The target was small ribosomal subunit protein uS19 from Brachyspira hyodysenteriae. Its site combined helices, strands and loops, with acidic side chains among hydrophobic patches.

Target: MSRSIKKGPFVDKNLFKKIQAGDNKHQIKTYSRASTIIPEMIGFTINVHNGKTFVAVYIQENMIGHKLGEFAPTRKFISHAGAAKVGKK

Starting antibody Fv: VH: QVQLVQSGAEVKKPGSSVKVSCKASGGNSPYSSFSWVRQAPGQGLEYLGYIGEFYLLARYNQKFKGRVTITADKSTSTAYMELSSLRSEDTAVYYCARSVLDLETGKSSTYWGQGTMVTVSS VL: DVVMTQSPLSLPVTLGQPASISCRSSQSFLNSNSDNVLYWFQQRPGQSPRRLIYKLSILDSGVPDRFSGSGSGTDFTLKISRVEAEDVGVYYCMQDYQMPRTFGQGTKLEIK

All structures were predicted, and each binding outcome was computed from them rather than measured. Binder residues are marked HC (heavy chain) or LC (light chain) and numbered sequentially along each chain; unmarked residues belong to the target.

Initially, HC loops covered Pro9, Phe16, Ile38 to Glu40 and Ile64, while LC loops faced Tyr58 and Gln60 to Asn62.

## Candidate 1

LC p.Asn33Phe replaced an asparagine that grazed Gln60 and Met63. The prediction was essentially unchanged, although phenylalanine packed against both and made a backbone hydrogen bond to Gln60. The starting Fv remained the working design, since only improvements were kept.

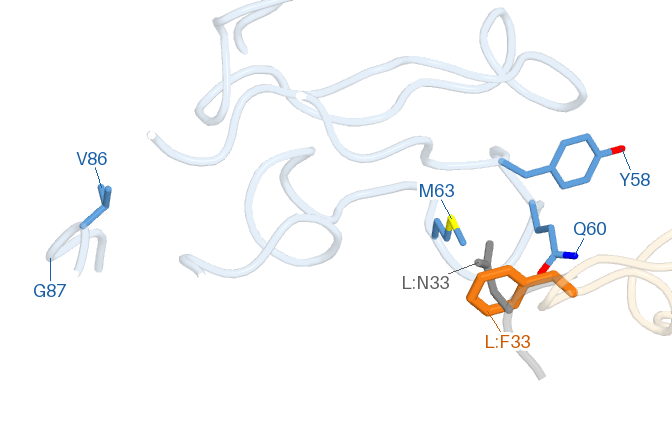
LC p.Asn33Phe, old side chain gray and new orange, with target Tyr58, Gln60 and Met63 in blue. In every panel, a dashed line is a polar contact in that particular model; only those that persist from model to model count as bonds in the text.

## Candidate 2

HC p.Gly52His, HC p.Phe54Tyr and LC p.Arg101Lys changed residues that, respectively, brushed Glu40, covered Gly8 and Pro9, and grazed Glu61. The candidate came out far behind, with no reliable predicted placement. Histidine may have been too bulky beside Glu40.

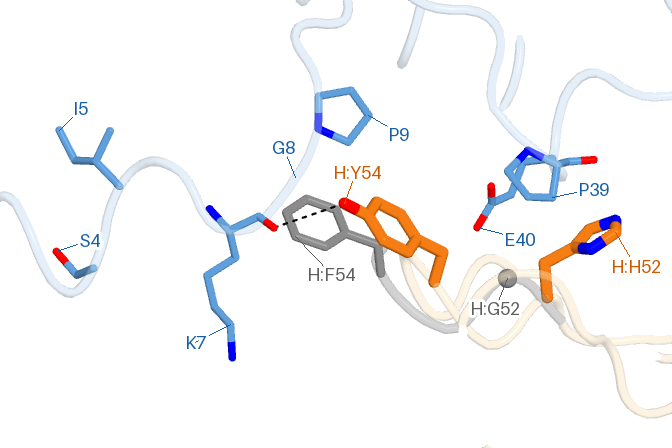
HC p.Phe54Tyr and HC p.Gly52His with Gly8, Pro9 and Glu40.

## Candidate 3

HC p.Pro30Lys and LC p.Met99Phe, at residues touching Pro9 and grazing Gly43 respectively, accompanied HC p.Tyr55Leu. The tyrosine had hydrogen-bonded to the Pro9 backbone and contacted Val11, Phe16 and Ile38. The set was computed to be unfavorable. In a shifted pose, leucine kept Phe16 and Ile38 but lost the Pro9 bond, a possible cost.

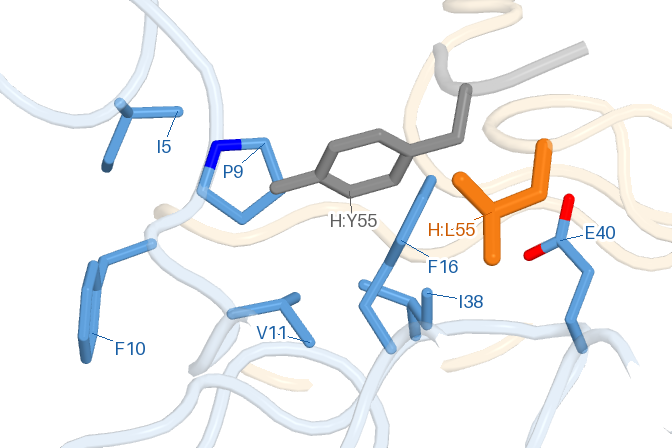
HC p.Tyr55Leu with Pro9, Phe16 and Ile38.

## Candidate 4

HC p.Phe54Ile and HC p.Tyr55Gly replaced the aromatics around Pro9, while LC p.Asp35Asn and LC p.Leu56Val changed residues without steady contacts. A weaker binder was expected. Isoleucine reached Pro9 and Ile38, but glycine left only a backbone bond to Glu40, suggesting that the missing ring mattered.

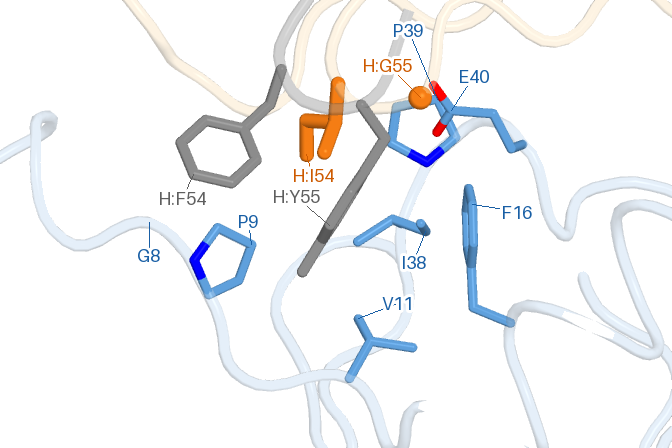
HC p.Tyr55Gly and HC p.Phe54Ile with Pro9, Phe16 and Ile38.

## Candidate 5

LC p.Ser32Gly, LC p.Asp35Asn and LC p.Val37Ala came together; the serine had skimmed Tyr58 and Gln60, and the valine had rested against Gln60. The prediction held level. None of the replacements made steady contact, so those interactions seemed dispensable.

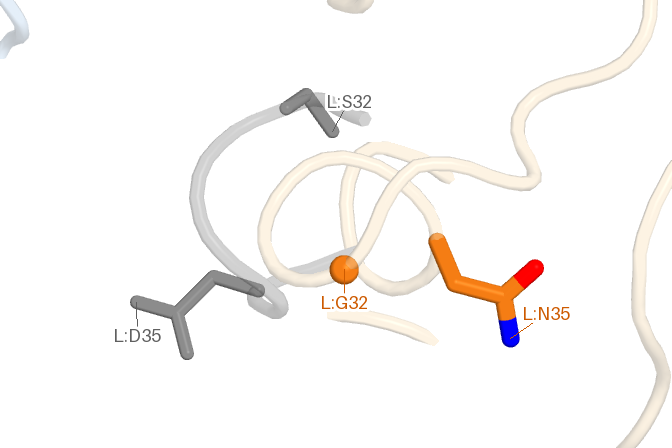
LC p.Ser32Gly and LC p.Asp35Asn, with the old binder overlaid on the new pose.

## Candidate 6

HC p.Ser32Ala and HC p.Leu101His changed a serine grazing Pro39 and a leucine against Ile64. They were joined by LC p.Asn33Phe, near Gln60 and Met63, and LC p.Ser34Gly, out of steady contact. This candidate came out ahead in the prediction and became the working design.

The pose shifted, and phenylalanine met Met63 and Phe71. Histidine retained Ile64 while hydrogen-bonding to Glu61. A polar ring plausibly suited this boundary between acidic and hydrophobic surface, though its effect was not isolated.

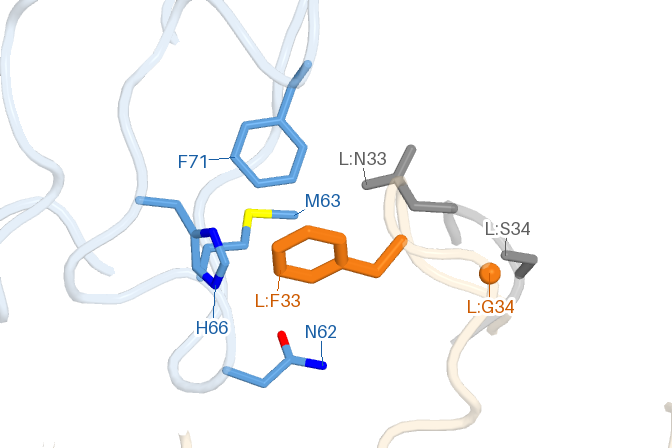
LC p.Asn33Phe and LC p.Ser34Gly with Met63 and Phe71, the old binder overlaid on the new pose.

## Candidate 7

HC p.Arg59Ile replaced an arginine touching Phe44 and bonded to the Ile19 and Glu40 backbones. Alongside came HC p.Ala32Ser near Pro39, LC p.Asn31Ser at a hydrogen-bond partner of Gln60, and LC p.Asp96Arg beside Glu61. The computed effect was neutral. A new salt bridge to Glu61 may have offset the lost hydrogen bonds as the pose moved.

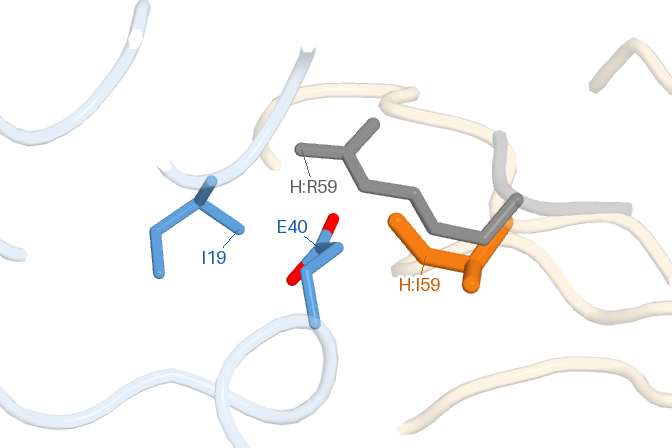
HC p.Arg59Ile with Ile19 and Glu40, the old binder overlaid on the new pose.

## Candidate 8

HC p.Ser29Ile, at a position without steady contact, joined HC p.Gly52Arg beside Pro39 and Glu40, HC p.Phe54Trp against Lys7 and Gly8, and HC p.His101Tyr against Glu61 and Ile64. The combination was computed to be strongly unfavorable. No dependable pose emerged, and crowding at HC position 52 was again a possible cause.

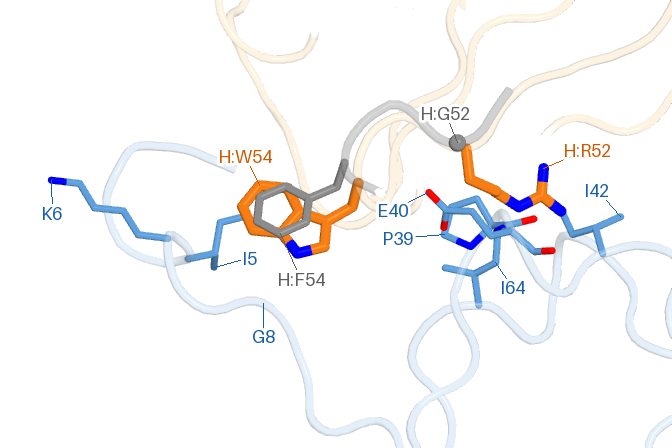
HC p.Phe54Trp and HC p.Gly52Arg overlaid on the earlier pose, with Gly8, Pro39 and Glu40.

## Candidate 9

HC p.Ser29Gly accompanied LC p.Asn31Ser, LC p.Tyr97Trp and LC p.Gln98Arg. The asparagine had bonded to Gln60; the tyrosine and glutamine had brushed Tyr58. The candidate came out behind in the prediction. New backbone bonds to Tyr58 perhaps failed to repay the lost Gln60 contact.

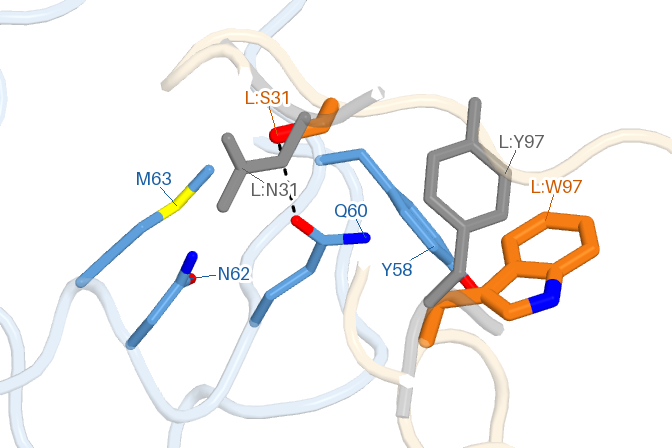
LC p.Tyr97Trp and LC p.Asn31Ser with Tyr58 and Gln60.

## Candidate 10

LC p.Tyr97Met replaced a ring lightly touching Tyr58 and Gln60. Expected binding stayed about the same. Methionine gained Gln60 packing and a backbone bond to Tyr58, possibly balanced by LC Phe33 losing Met63.

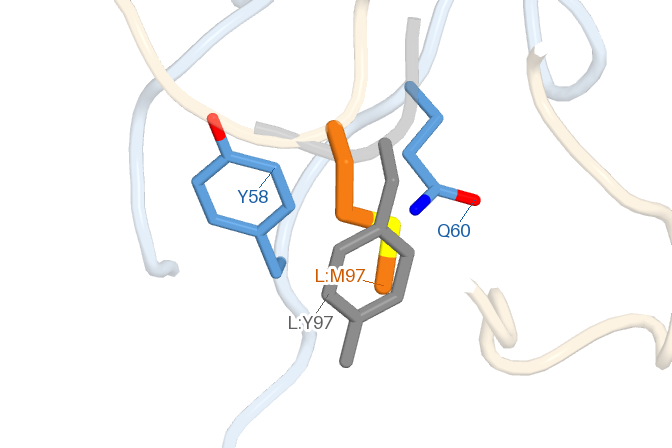
LC p.Tyr97Met with Tyr58 and Gln60.

## Candidate 11

LC p.Phe33Asn reverted the residue lying against Met63 and Phe71. The prediction hardly moved. Asparagine only skimmed Gln60 and Met63, so phenylalanine was probably not the source of candidate 6's gain.

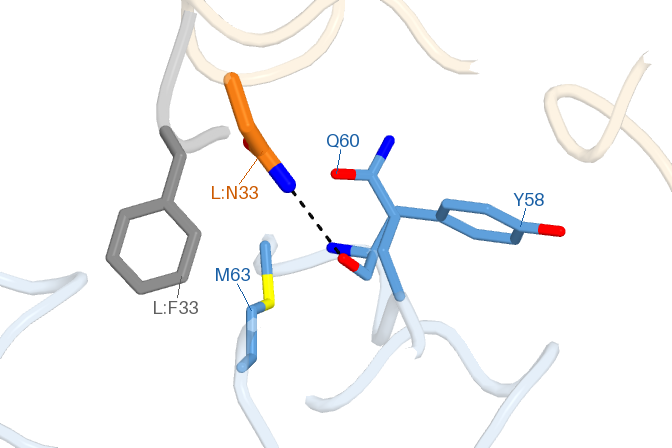
LC p.Phe33Asn with Gln60 and Met63, the old binder overlaid on the new pose.

## Candidate 12

LC p.Tyr97Phe removed the hydroxyl from the ring near Tyr58 and Gln60. This was computed to be neutral. The same light contacts persisted, suggesting that the hydroxyl contributed little.

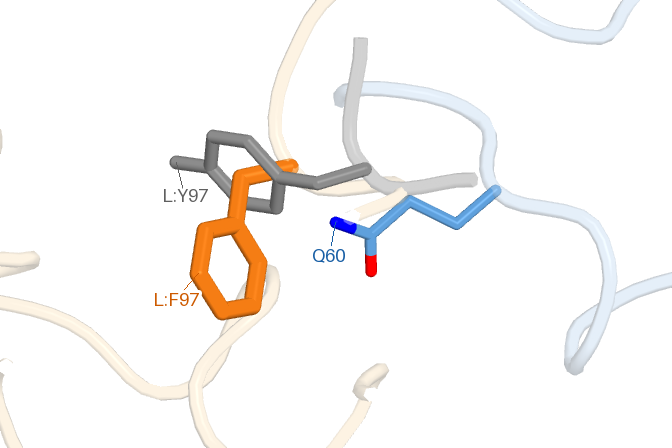
LC p.Tyr97Phe with Gln60.

## Candidate 13

LC p.Asp96Ser removed a negative charge close to Glu61. The candidate drew level in the prediction. The pose shifted and serine made no steady contact; relieving the repulsion was apparently not enough.

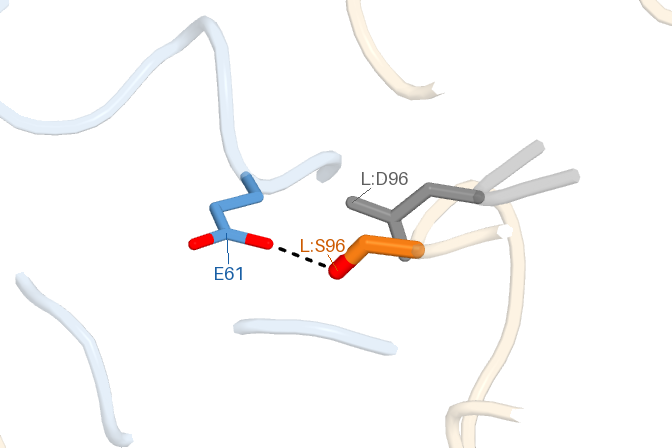
LC p.Asp96Ser with Glu61.

## Candidate 14

HC p.Ala32Leu, LC p.Phe33Ile and LC p.Asp96Tyr altered residues near Pro39, against Met63 and Phe71, and beside Glu61, respectively. The result was expected to be a weaker binder. Leucine still grazed Pro39, isoleucine met Gln60 and tyrosine reached Ile42; these contacts did not clearly explain the decline.

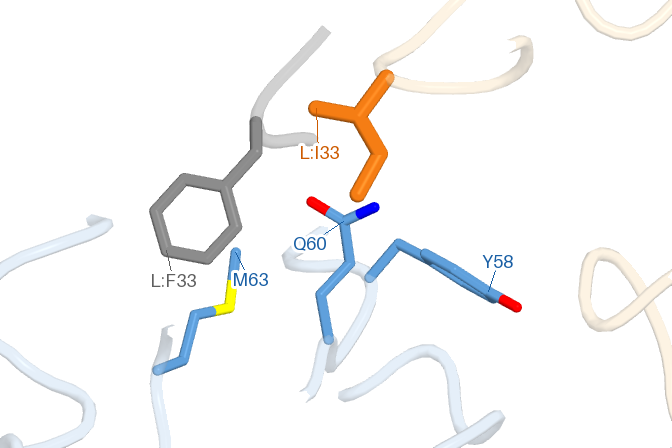
LC p.Phe33Ile with Gln60 and Met63, the old binder overlaid on the new pose.

## Candidate 15

HC p.Gly52Trp, beside Pro39 and Glu40, came with HC p.Arg59Tyr, at the arginine bonded to Ile19 and Glu40, and LC p.Phe33His, against Met63 and Phe71. The prediction put this candidate far behind, without a trustworthy pose. Every candidate enlarging HC Gly52 had fared this way, suggesting a lack of room, although other substitutions were always present.

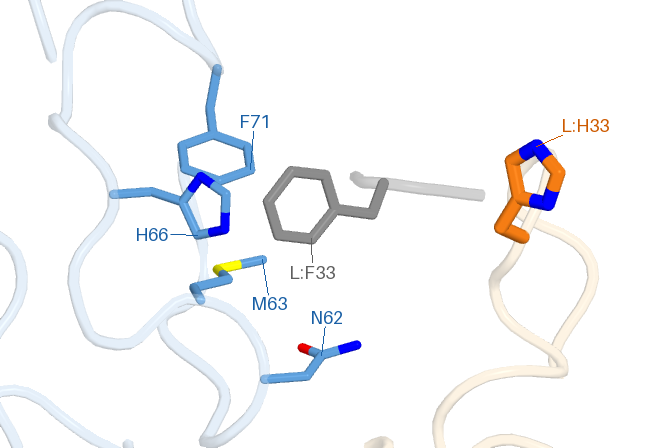
LC p.Phe33His overlaid on the earlier pose, with Met63 and Phe71.

## Candidate 16

HC p.Asn28Thr, LC p.Asp35Gly and LC p.Val37Gly replaced an asparagine brushing Met1 and Ile5, an aspartate hydrogen-bonded to Asn62, and a valine grazing Gln60. The set was computed to be favorable and entered the working design.

The glycines only skimmed Gln60 and Asn62, but LC Asn36 between them gained a backbone bond to Asn62. A more flexible loop may have let the main chain settle against these amides.

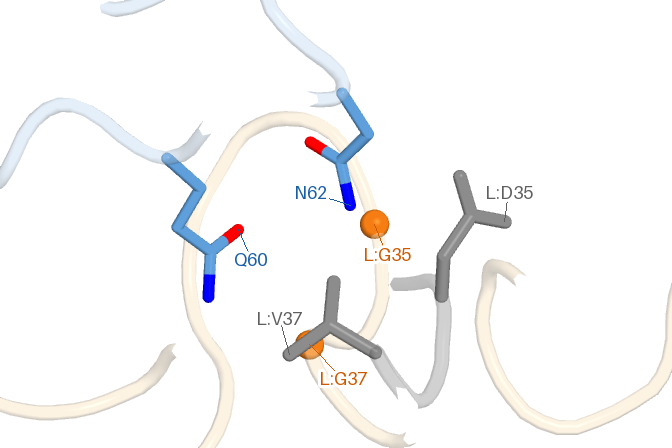
LC p.Val37Gly and LC p.Asp35Gly with Gln60 and Asn62.

## Candidate 17

HC p.Leu103Val shortened a side chain resting on Gly65. Predicted binding was much the same. Valine scarcely reached Gly65, so that packing seemed a minor contribution.

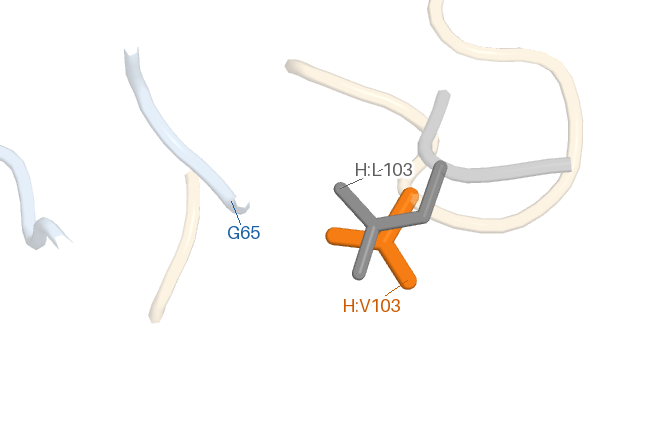
HC p.Leu103Val with Gly65.

## Candidate 18

LC p.Met99Trp replaced a methionine with a backbone bond to Tyr58. It came out ahead in the prediction and was kept. Tryptophan preserved that bond and lay against Gly43, while HC Tyr50 gained contacts with Pro39 and Glu40. Glycine leaves a strand's backbone exposed, which probably suited the broad, flat ring.

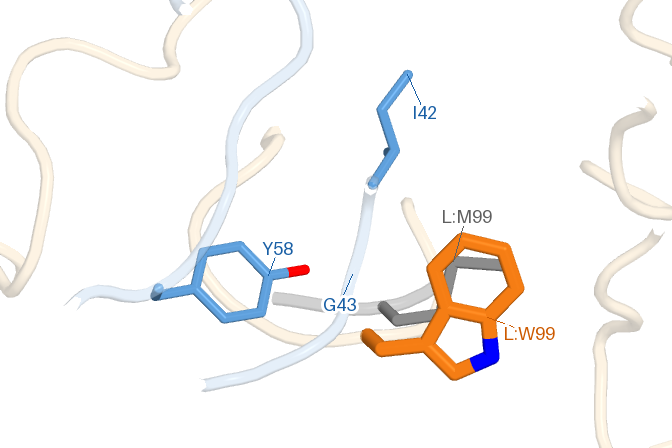
LC p.Met99Trp with Ile42, Gly43 and Tyr58.

## The resulting design

Candidate 18 was the best overall, far ahead of the start in the prediction. It carried HC p.Asn28Thr, HC p.Ser32Ala, HC p.Leu101His, LC p.Asn33Phe, LC p.Ser34Gly, LC p.Asp35Gly, LC p.Val37Gly and LC p.Met99Trp.

Final sequence: VH: QVQLVQSGAEVKKPGSSVKVSCKASGGTSPYASFSWVRQAPGQGLEYLGYIGEFYLLARYNQKFKGRVTITADKSTSTAYMELSSLRSEDTAVYYCARSVHDLETGKSSTYWGQGTMVTVSS VL: DVVMTQSPLSLPVTLGQPASISCRSSQSFLNSFGGNGLYWFQQRPGQSPRRLIYKLSILDSGVPDRFSGSGSGTDFTLKISRVEAEDVGVYYCMQDYQWPRTFGQGTKLEIK

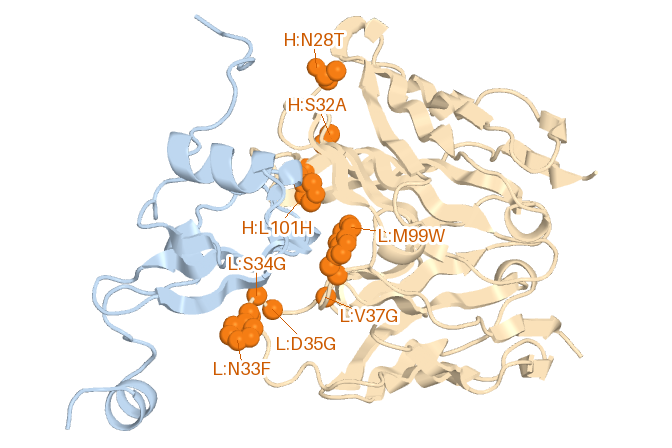
The final complex, target pale blue and binder pale orange, with side chains differing from the start as orange spheres.

The predictions favored an aromatic and hydrophobic HC surface: HC Tyr31 against Pro9 and Ile64, HC Tyr50 along Pro39, Glu40 and Ile42, and HC Tyr55 and HC Leu57 around Phe16. Glu61 was met by polar or positive partners, HC Ser99, HC His101 and LC Arg101. The clearest single preference was tryptophan at LC position 99, over Gly43. HC His101, LC Gly35 and LC Gly37 were favored only within groups of substitutions.

Single substitutions at LC positions 33, 96 and 97 made little computed difference. On evidence from combined substitutions, the predictions favored keeping HC Phe54 and HC Tyr55, and above all avoiding a bulky side chain in place of HC Gly52.